# Substitutions in a minibinder against a crayfish chitin-binding domain

A tyrosine on a loop of the target forms a landmark of this site, with side chains from two binder helices gathered around it. The target is a chitin-binding type-2 domain-containing protein from the crayfish Cherax quadricarinatus, and the binder is an 88-residue miniprotein. All structures and effects on binding described here are computed from models, not measured.

Target sequence: MASQALEPRSTARKMRTCFLLVTGTLLAAAATTQKPPTLCPEEVSALCPPELGEFPELYAFPDDCSKFCKCSYDGLAWEKQCPGTLLWDDDLKTCNYPENVDCGTRPVP

Starting binder sequence: GVSDLFNEFKNLVKEFVDNYKNGKPPDPELMQKILDSAEKIKEKIKDSDSELDKKRMLALLVVAYLVEEQDPRQLIGFLPSLMKVDNQ

Predicted structure:
Amino acid sequence: MASQALEPRSTARKMRTCFLLVTGTLLAAAATTQKPPTLCPEEVSALCPPELGEFPELYAFPDDCSKFCKCSYDGLAWEKQCPGTLLWDDDLKTCNYPENVDCGTRPVP
Amino acid sequence: GVSDLFNEFKNLVKEFVDNYKNGKPPDPELMQKILDSAEKIKEKIKDSDSELDKKRMLALLVVAYLVEEQDPRQLIGFLPSLMKVDNQ
């Protein structure tokens, strides 16, 4: 019979870990967690392998050269945004300076 | 100055990438040095309008993100562009 004190107090809310750290860290982490994730189009998710290798596969986002898609262990690709004015360089598999990127048919936003 | 700090940053990132290419595990101390260097430079150039500092800022953002993600493939691809900043 698991103790009630263990279950409710063992939650991620062990804000008593450190005086400031407990409440501040958890609330700050929640406040700074990423936005809800957005799926890439299904045609990109269909490219994701059923098993995740050492690193997730990365693909171009079809309708926006400033974005890319990252496969996850769930077999779905998730939308990622290149920082600032950078564009997805699908040849080098990295966000890169616009002058170095061939977007092909992908629009530049 | 900022140029010296940015050259140091580039060398730390190159070391991180070279270690990965040589099969070494990620070094947490080196990762923290890269992140600390990026924040220091970012703070110094945050109000600059220069085109060079804009390019520097973008590099700092990409590298910090990629170091935290521990995904060396993107850093390998970006490294040539990073090394050209301040040297071109």

That tyrosine is the target's Tyr97. The binder's third and fourth helices cover it and extend across the target's Pro83 to Leu86 loop, the strand holding Thr94, and Phe55. Each step makes one substitution in the incumbent, the best design so far, and is judged against it.

## Step 1: phenylalanine in place of Leu61

Leu61, on the binder's third helix, only grazes the target's Pro83. With phenylalanine there, predicted binding is reduced. The ring finds no lasting partner, and the binder's Tyr20, Leu58 and Val62 lose their respective contacts with the target's Phe55, Tyr97 and Pro83. The extra bulk may unsettle its neighbors, and the starting design remains the incumbent.

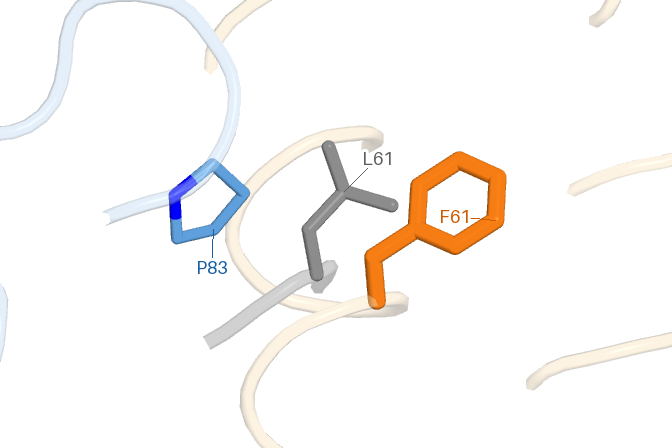
Phenylalanine in place of Leu61 near the target's Pro83, with the old side chain gray, the new one orange and the target blue. Throughout, dashed lines are the polar contacts of just the one model drawn; only those that persist from model to model count as bonds in the text.

## Step 2: valine in place of Gly77

Gly77, on the binder's fourth helix, makes only glancing contact with the target's Leu92 and Thr94. The substitution is computed to be unfavorable and is dropped. Valine rests against Thr94 and the binder's Tyr65 reaches the target's Phe68 and Pro83, but the binder's Phe78 leaves Thr94 and its Ser81 loses a hydrogen bond to the target's Asn100. A branched, nonpolar side chain probably offers too little in return.

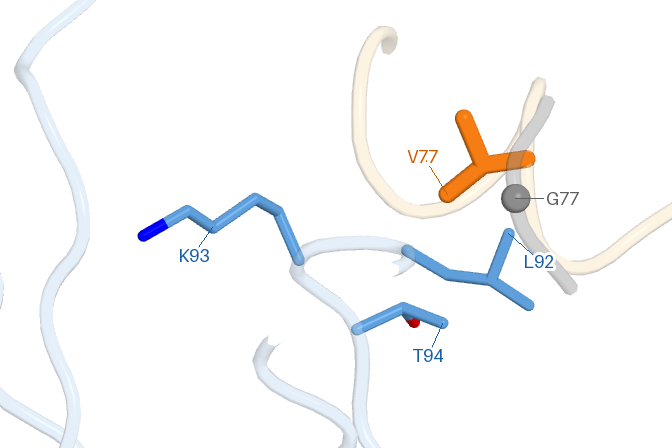
Valine in place of Gly77, beside the target's Leu92, Lys93 and Thr94.

## Step 3: asparagine in place of Gly77

The same glycine, lying lightly over the target's Leu92 and Thr94, now becomes asparagine. This is expected to enhance affinity, and the design becomes the incumbent. Asn77 contacts both residues and hydrogen-bonds to the backbone of Leu92. The binder's Phe78 and Ser81 suffer the same losses as with valine, and its Tyr20 leaves the target's Phe55, so the new backbone bond is the likeliest source of the gain.

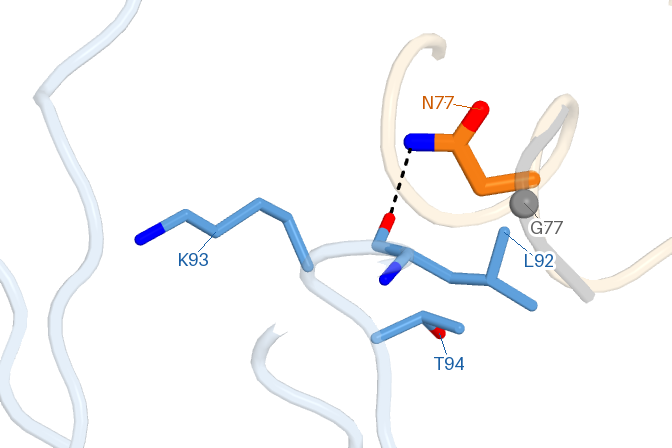
Asparagine in place of Gly77, with the target's Leu92, Lys93 and Thr94.

## Step 4: glutamate in place of Asp71

Asp71 sits in the loop between the binder's third and fourth helices, against the target's Phe55. With glutamate, the modelled interface improves, and the substitution is carried forward. Glu71 forms a salt bridge with the target's Lys70, replacing the one from the binder's Glu69. The binder's Tyr20 returns to Phe55, and its Tyr65 meets the target's Pro83. The longer side chain plausibly brings its charge to the lysine from a more comfortable position.

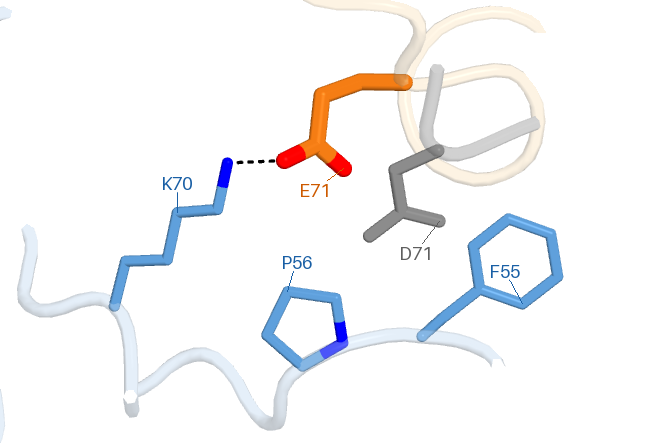
Glutamate in place of Asp71, near the target's Phe55, Pro56 and Lys70.

## Step 5: alanine in place of Pro72

Pro72 begins the binder's fourth helix and has no persistent target contact in the incumbent. Alanine here is predicted to be damaging, so proline stays. The new residue makes no steady contact either, leaving the result unexplained by contacts. Proline restricts the backbone and often suits the start of a helix, so it may help position its neighbors.

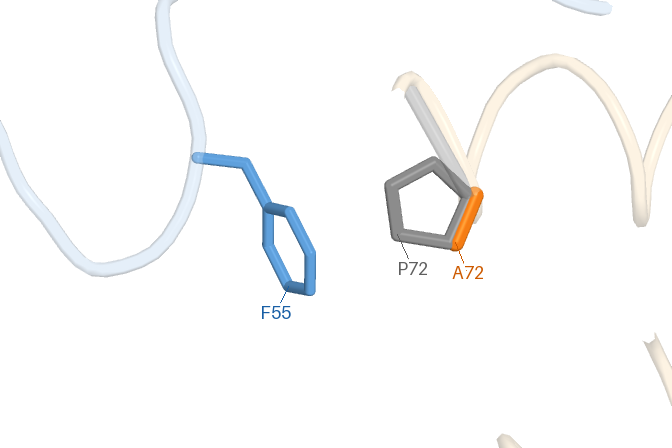
Alanine in place of Pro72, shown with the target's Phe55.

## Step 6: glutamate in place of Ala64

Ala64, on the binder's third helix, does not engage the target. Glutamate is expected to reduce affinity and is not kept. It also stays clear of the target, and the only contact change is a gain, between the binder's Tyr65 and the target's Phe68. The cost may lie in fitting a larger, charged group within the binder itself, though the contacts cannot show this.

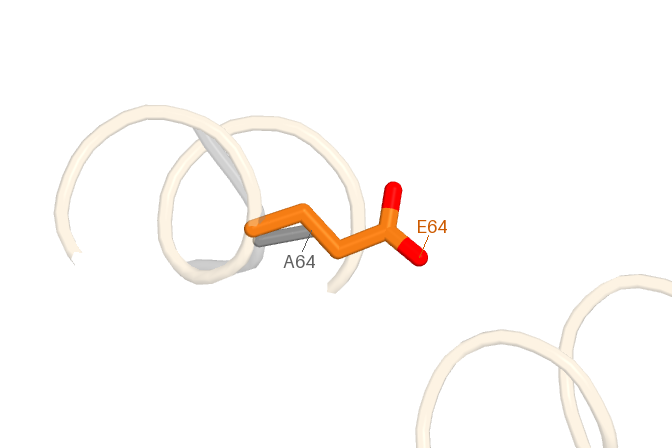
Glutamate in place of Ala64, with no target residue close enough to draw.

## Step 7: aspartate in place of Leu58

The binder's Leu58, on the third helix, lies against the target's Gly84, Leu86 and Tyr97. Aspartate is predicted to be advantageous and joins the incumbent. It gives up Tyr97 but keeps Gly84 and Leu86, and it hydrogen-bonds to both the backbone and the side chain of the target's Thr85. A short carboxylate appears to satisfy polar groups on this loop that leucine cannot use.

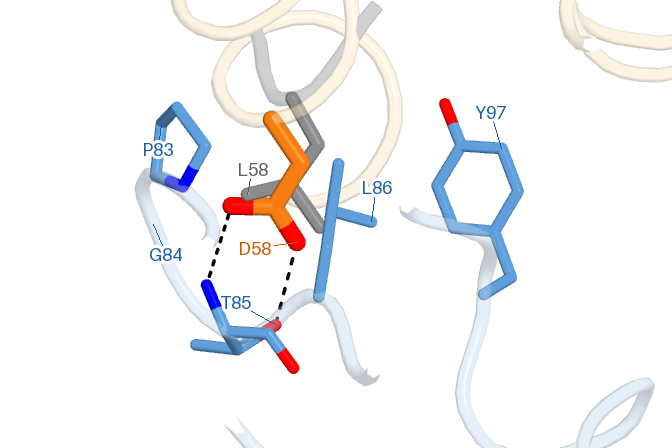
Aspartate in place of Leu58, by the target's Pro83 to Leu86 loop and Tyr97.

## Step 8: glycine in place of Ala59

Ala59, next along the binder's third helix, just brushes the target's Tyr97. With glycine the modelled interface deteriorates, and alanine is retained. The contacts alone suggest otherwise: the glycine backbone hydrogen-bonds to Tyr97, while the binder's Phe78 reaches the target's Asn96 and its Ser81 bonds to Asn100. Glycine's tendency to loosen a helix may outweigh these additions.

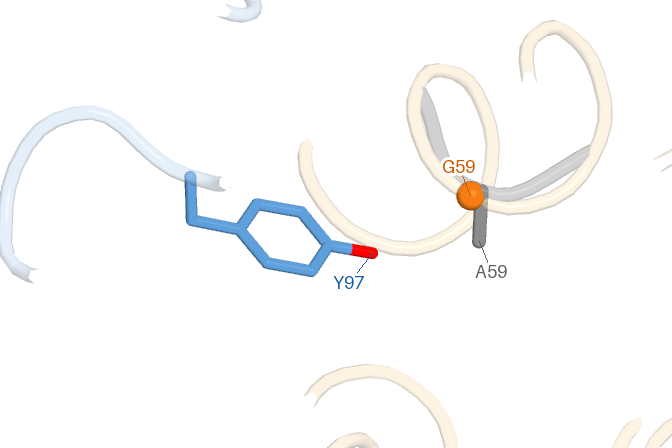
Glycine in place of Ala59, next to the target's Tyr97.

## Step 9: asparagine in place of Ser81

Ser81, on the binder's fourth helix, hydrogen-bonds to the target's Asn96 and leans on Tyr97. Predicted binding is sharply reduced with asparagine, and the incumbent stands. Asn81 still touches Tyr97 but bonds to the target's Asn100 instead of Asn96. Farther away, the binder's Asp58 leaves the target's Gly84, and its Gln74 loses a backbone hydrogen bond to Thr94. The larger side chain seems to shift the binder out of register.

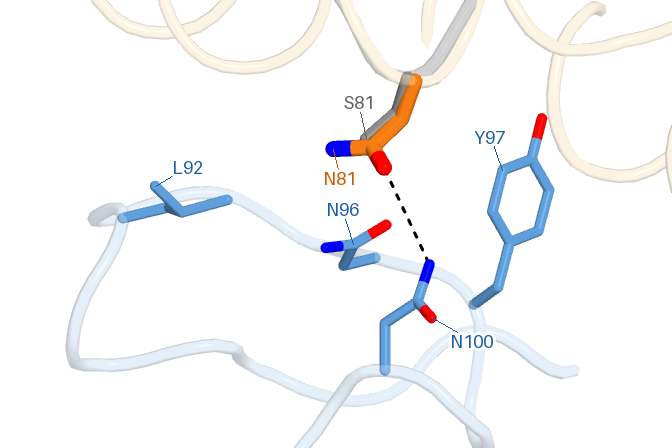
Asparagine in place of Ser81 near the target's Asn96, Tyr97 and Asn100, with the old binder laid onto the new pose.

## Step 10: tyrosine in place of Arg73

Arg73, early in the binder's fourth helix, lies against the target's Phe55. Tyrosine is computed to be strongly unfavorable and is discarded. It touches both Phe55 and the target's Pro56, so lost contacts do not account for the drop. Arginine's flexibility, or the attraction between its positive charge and an aromatic ring, may be what matters.

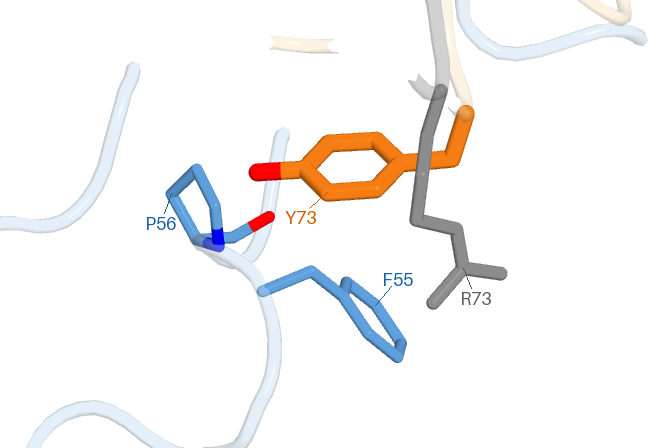
Tyrosine in place of Arg73, against the target's Phe55 and Pro56.

## Step 11: arginine in place of Val62

Val62, on the binder's third helix, contacts the target's Pro83 and Leu86. Arginine is expected to reduce affinity substantially, so valine stays. Arg62 keeps both contacts and extends to the target's Cys95. The binder's Tyr65 leaves Pro83, while its Ser81 gains a bond to the target's Asn100. The likely problem is a long, charged side chain in a largely nonpolar recess with no acidic partner.

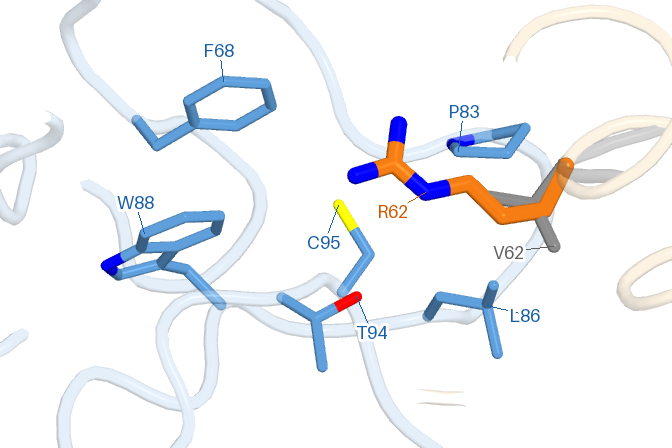
Arginine in place of Val62 among the target's Pro83, Leu86, Thr94 and Cys95, with the old binder laid onto the new pose.

## Step 12: leucine in place of Val62

The binder's Val62, still against the target's Pro83 and Leu86, next becomes leucine. Predicted binding is essentially unchanged, and so is the incumbent. Leucine also reaches Cys95, and the binder's Leu61 takes over from Tyr65 on Pro83. Additional nonpolar surface apparently earns little here. Since Tyr65 lets go with both leucine and arginine, that loss is unlikely to explain arginine's penalty.

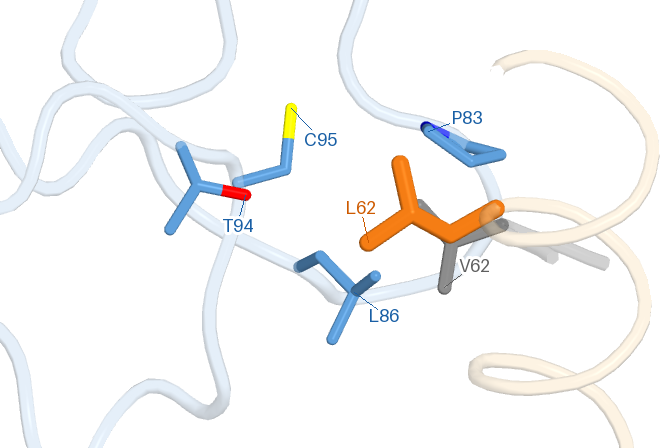
Leucine in place of Val62, with the target's Pro83, Leu86, Thr94 and Cys95.

## Step 13: alanine in place of Asp58

The binder's Asp58 spans the target's Gly84, Thr85 and Leu86, hydrogen-bonding to the threonine. Alanine is predicted to be severely damaging and is rejected. Only the Leu86 contact survives. The binder's Gln74 also loses its backbone bond to the target's Thr94, and Leu61 replaces Tyr65 on the target's Pro83. This supports the idea that the bonds to Thr85 anchor the helix.

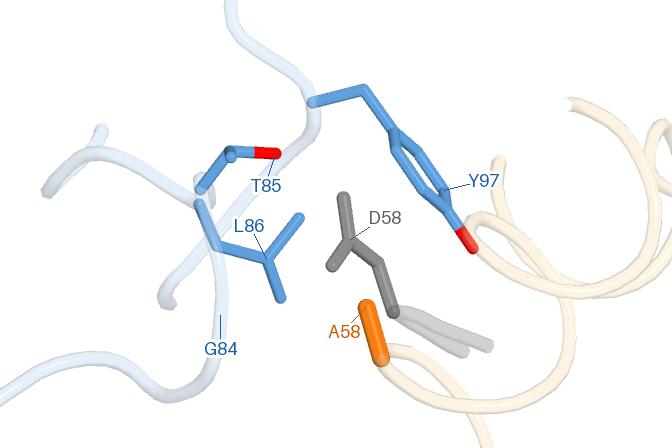
Alanine in place of Asp58, near the target's Gly84, Thr85, Leu86 and Tyr97.

## Step 14: glutamine in place of Val62

The binder's Val62 offers only nonpolar contact to the target's Pro83 and Leu86. Glutamine is computed to be favorable, giving a new incumbent. Gln62 lies against Leu86 and Cys95 and hydrogen-bonds to the target's Thr94 and the backbone of Cys95. It leaves Pro83, and the binder's Asp58 leaves Gly84. Arginine and leucine reach Cys95 without forming these bonds, which suggests that the recess rewards a neutral amide of the right length.

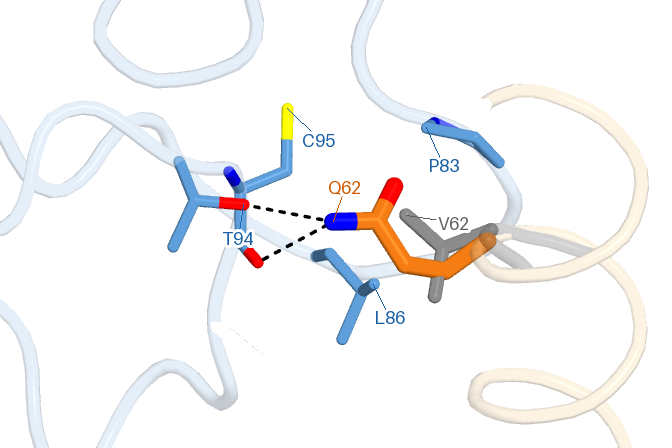
Glutamine in place of Val62 by the target's Pro83, Leu86, Thr94 and Cys95, with the old binder laid onto the new pose.

## Step 15: phenylalanine in place of Tyr65

Tyr65, on the binder's third helix, rests on the target's Phe68 and Pro83. Phenylalanine is predicted to be tolerated, with no clear gain, so tyrosine remains. The ring keeps both contacts, implying that the hydroxyl contributes little. The binder's Glu69 acquires salt bridges to the target's Lys70 and Lys80, without evident benefit.

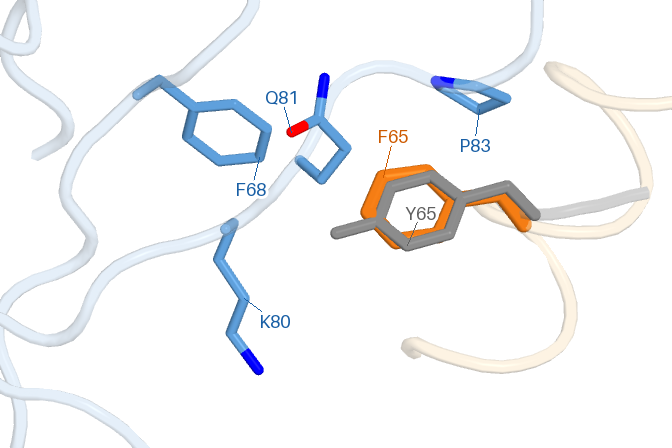
Phenylalanine in place of Tyr65, with the target's Phe68, Lys80 and Pro83.

## Step 16: methionine in place of Gln70

The binder's Gln70 lies in the loop before the fourth helix and has no stable target contact. With methionine, the modelled interface neither improves nor deteriorates appreciably, and the incumbent stays. Methionine finds no lasting partner either, consistent with a position that contributes little to the interface.

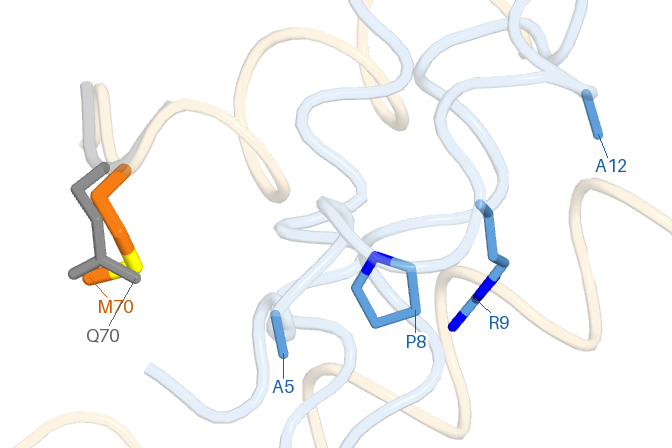
Methionine in place of Gln70, with the target's Ala5, Pro8, Arg9 and Ala12.

## Step 17: isoleucine in place of Lys55

Lys55, on the binder's third helix, lies along the target's Tyr97, hydrogen-bonds to it through the backbone, and forms a salt bridge with the target's Glu99. Isoleucine is expected to leave affinity about the same and is not adopted. It preserves the Tyr97 interactions and loses the salt bridge. That charge pair is therefore probably dispensable.

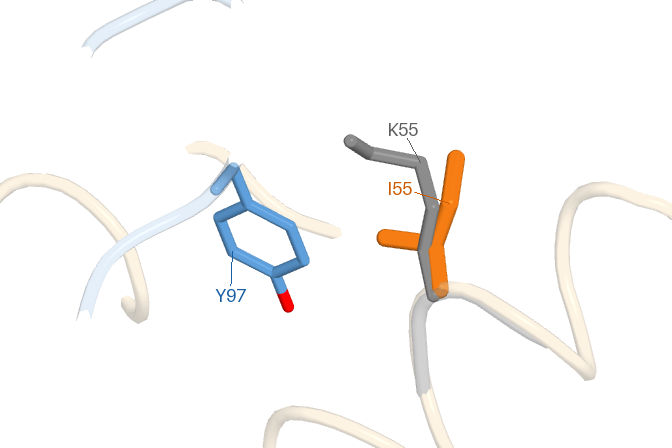
Isoleucine in place of Lys55 beside the target's Tyr97, with the old binder laid onto the new pose.

## Step 18: tyrosine in place of Asp58

In the incumbent, the binder's Asp58 touches the target's Thr85 and Leu86 and hydrogen-bonds to Thr85. With tyrosine the modelled interface deteriorates markedly, so aspartate stays. The ring covers Gly84, Thr85 and Leu86 but forms no hydrogen bond, and the binder's Tyr65 loses the target's Phe68 and Pro83. New contacts from the binder's Leu61, Glu69 and Pro72 do not compensate. Leucine, alanine and tyrosine all trail aspartate, pointing to its hydrogen bonds more than its size.

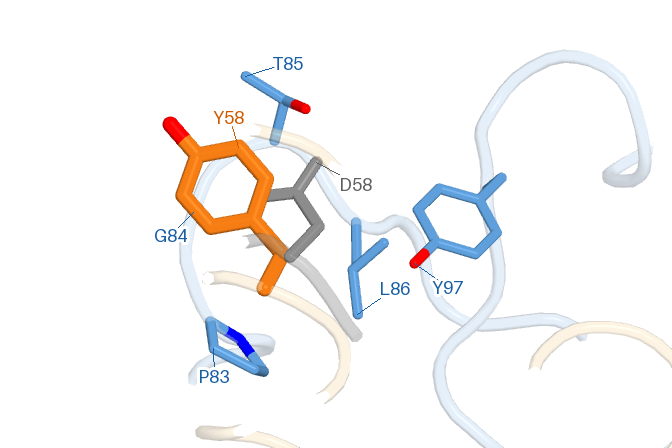
Tyrosine in place of Asp58, over the target's Pro83 to Leu86 loop and Tyr97.

## The resulting design

The best design is the incumbent from step 14, with asparagine in place of Gly77, glutamate in place of Asp71, aspartate in place of Leu58 and glutamine in place of Val62. Its predicted binding is greatly improved over the starting design, and its interface is modelled with confidence.

Final binder sequence: GVSDLFNEFKNLVKEFVDNYKNGKPPDPELMQKILDSAEKIKEKIKDSDSELDKKRMDALLQVAYLVEEQEPRQLINFLPSLMKVDNQ

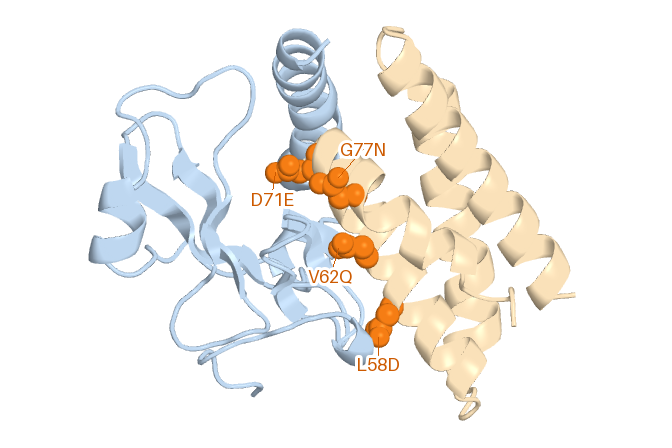
The whole final complex, with the target pale blue, the binder pale orange and the side chains that differ from the start as orange spheres.

## What this target wants from a binder

The predictions favor polar side chains sized to reach specific partners, often on the target's backbone. On the binder, that means aspartate at 58 for the target's Thr85, glutamine at 62 for Thr94 and Cys95, and asparagine at 77 for Leu92. They also favor glutamate at binder position 71 for the target's Lys70, a small serine at 81 for Asn96, and arginine at 73 against Phe55.

Nonpolar contact surrounds these bonds. The binder's Lys55, Phe78, Ser81 and Val85 enclose the target's Tyr97, and isoleucine serves equally well at 55. Either tyrosine or phenylalanine at binder position 65 covers the target's Phe68 and Pro83. The binder's Gln74, never varied, touches the target's Leu58 and makes a backbone hydrogen bond to Thr94.

The predictions most strongly disfavor alanine or tyrosine at binder position 58, arginine at 62, tyrosine at 73 and asparagine at 81. They also argue against valine at 77 and for keeping the binder's Ala59, Leu61, Ala64 and Pro72, which hardly touch the target but may support the helices that do. Added contact alone is a poor guide here: the computed gains accompany well-placed hydrogen bonds and a repositioned salt bridge.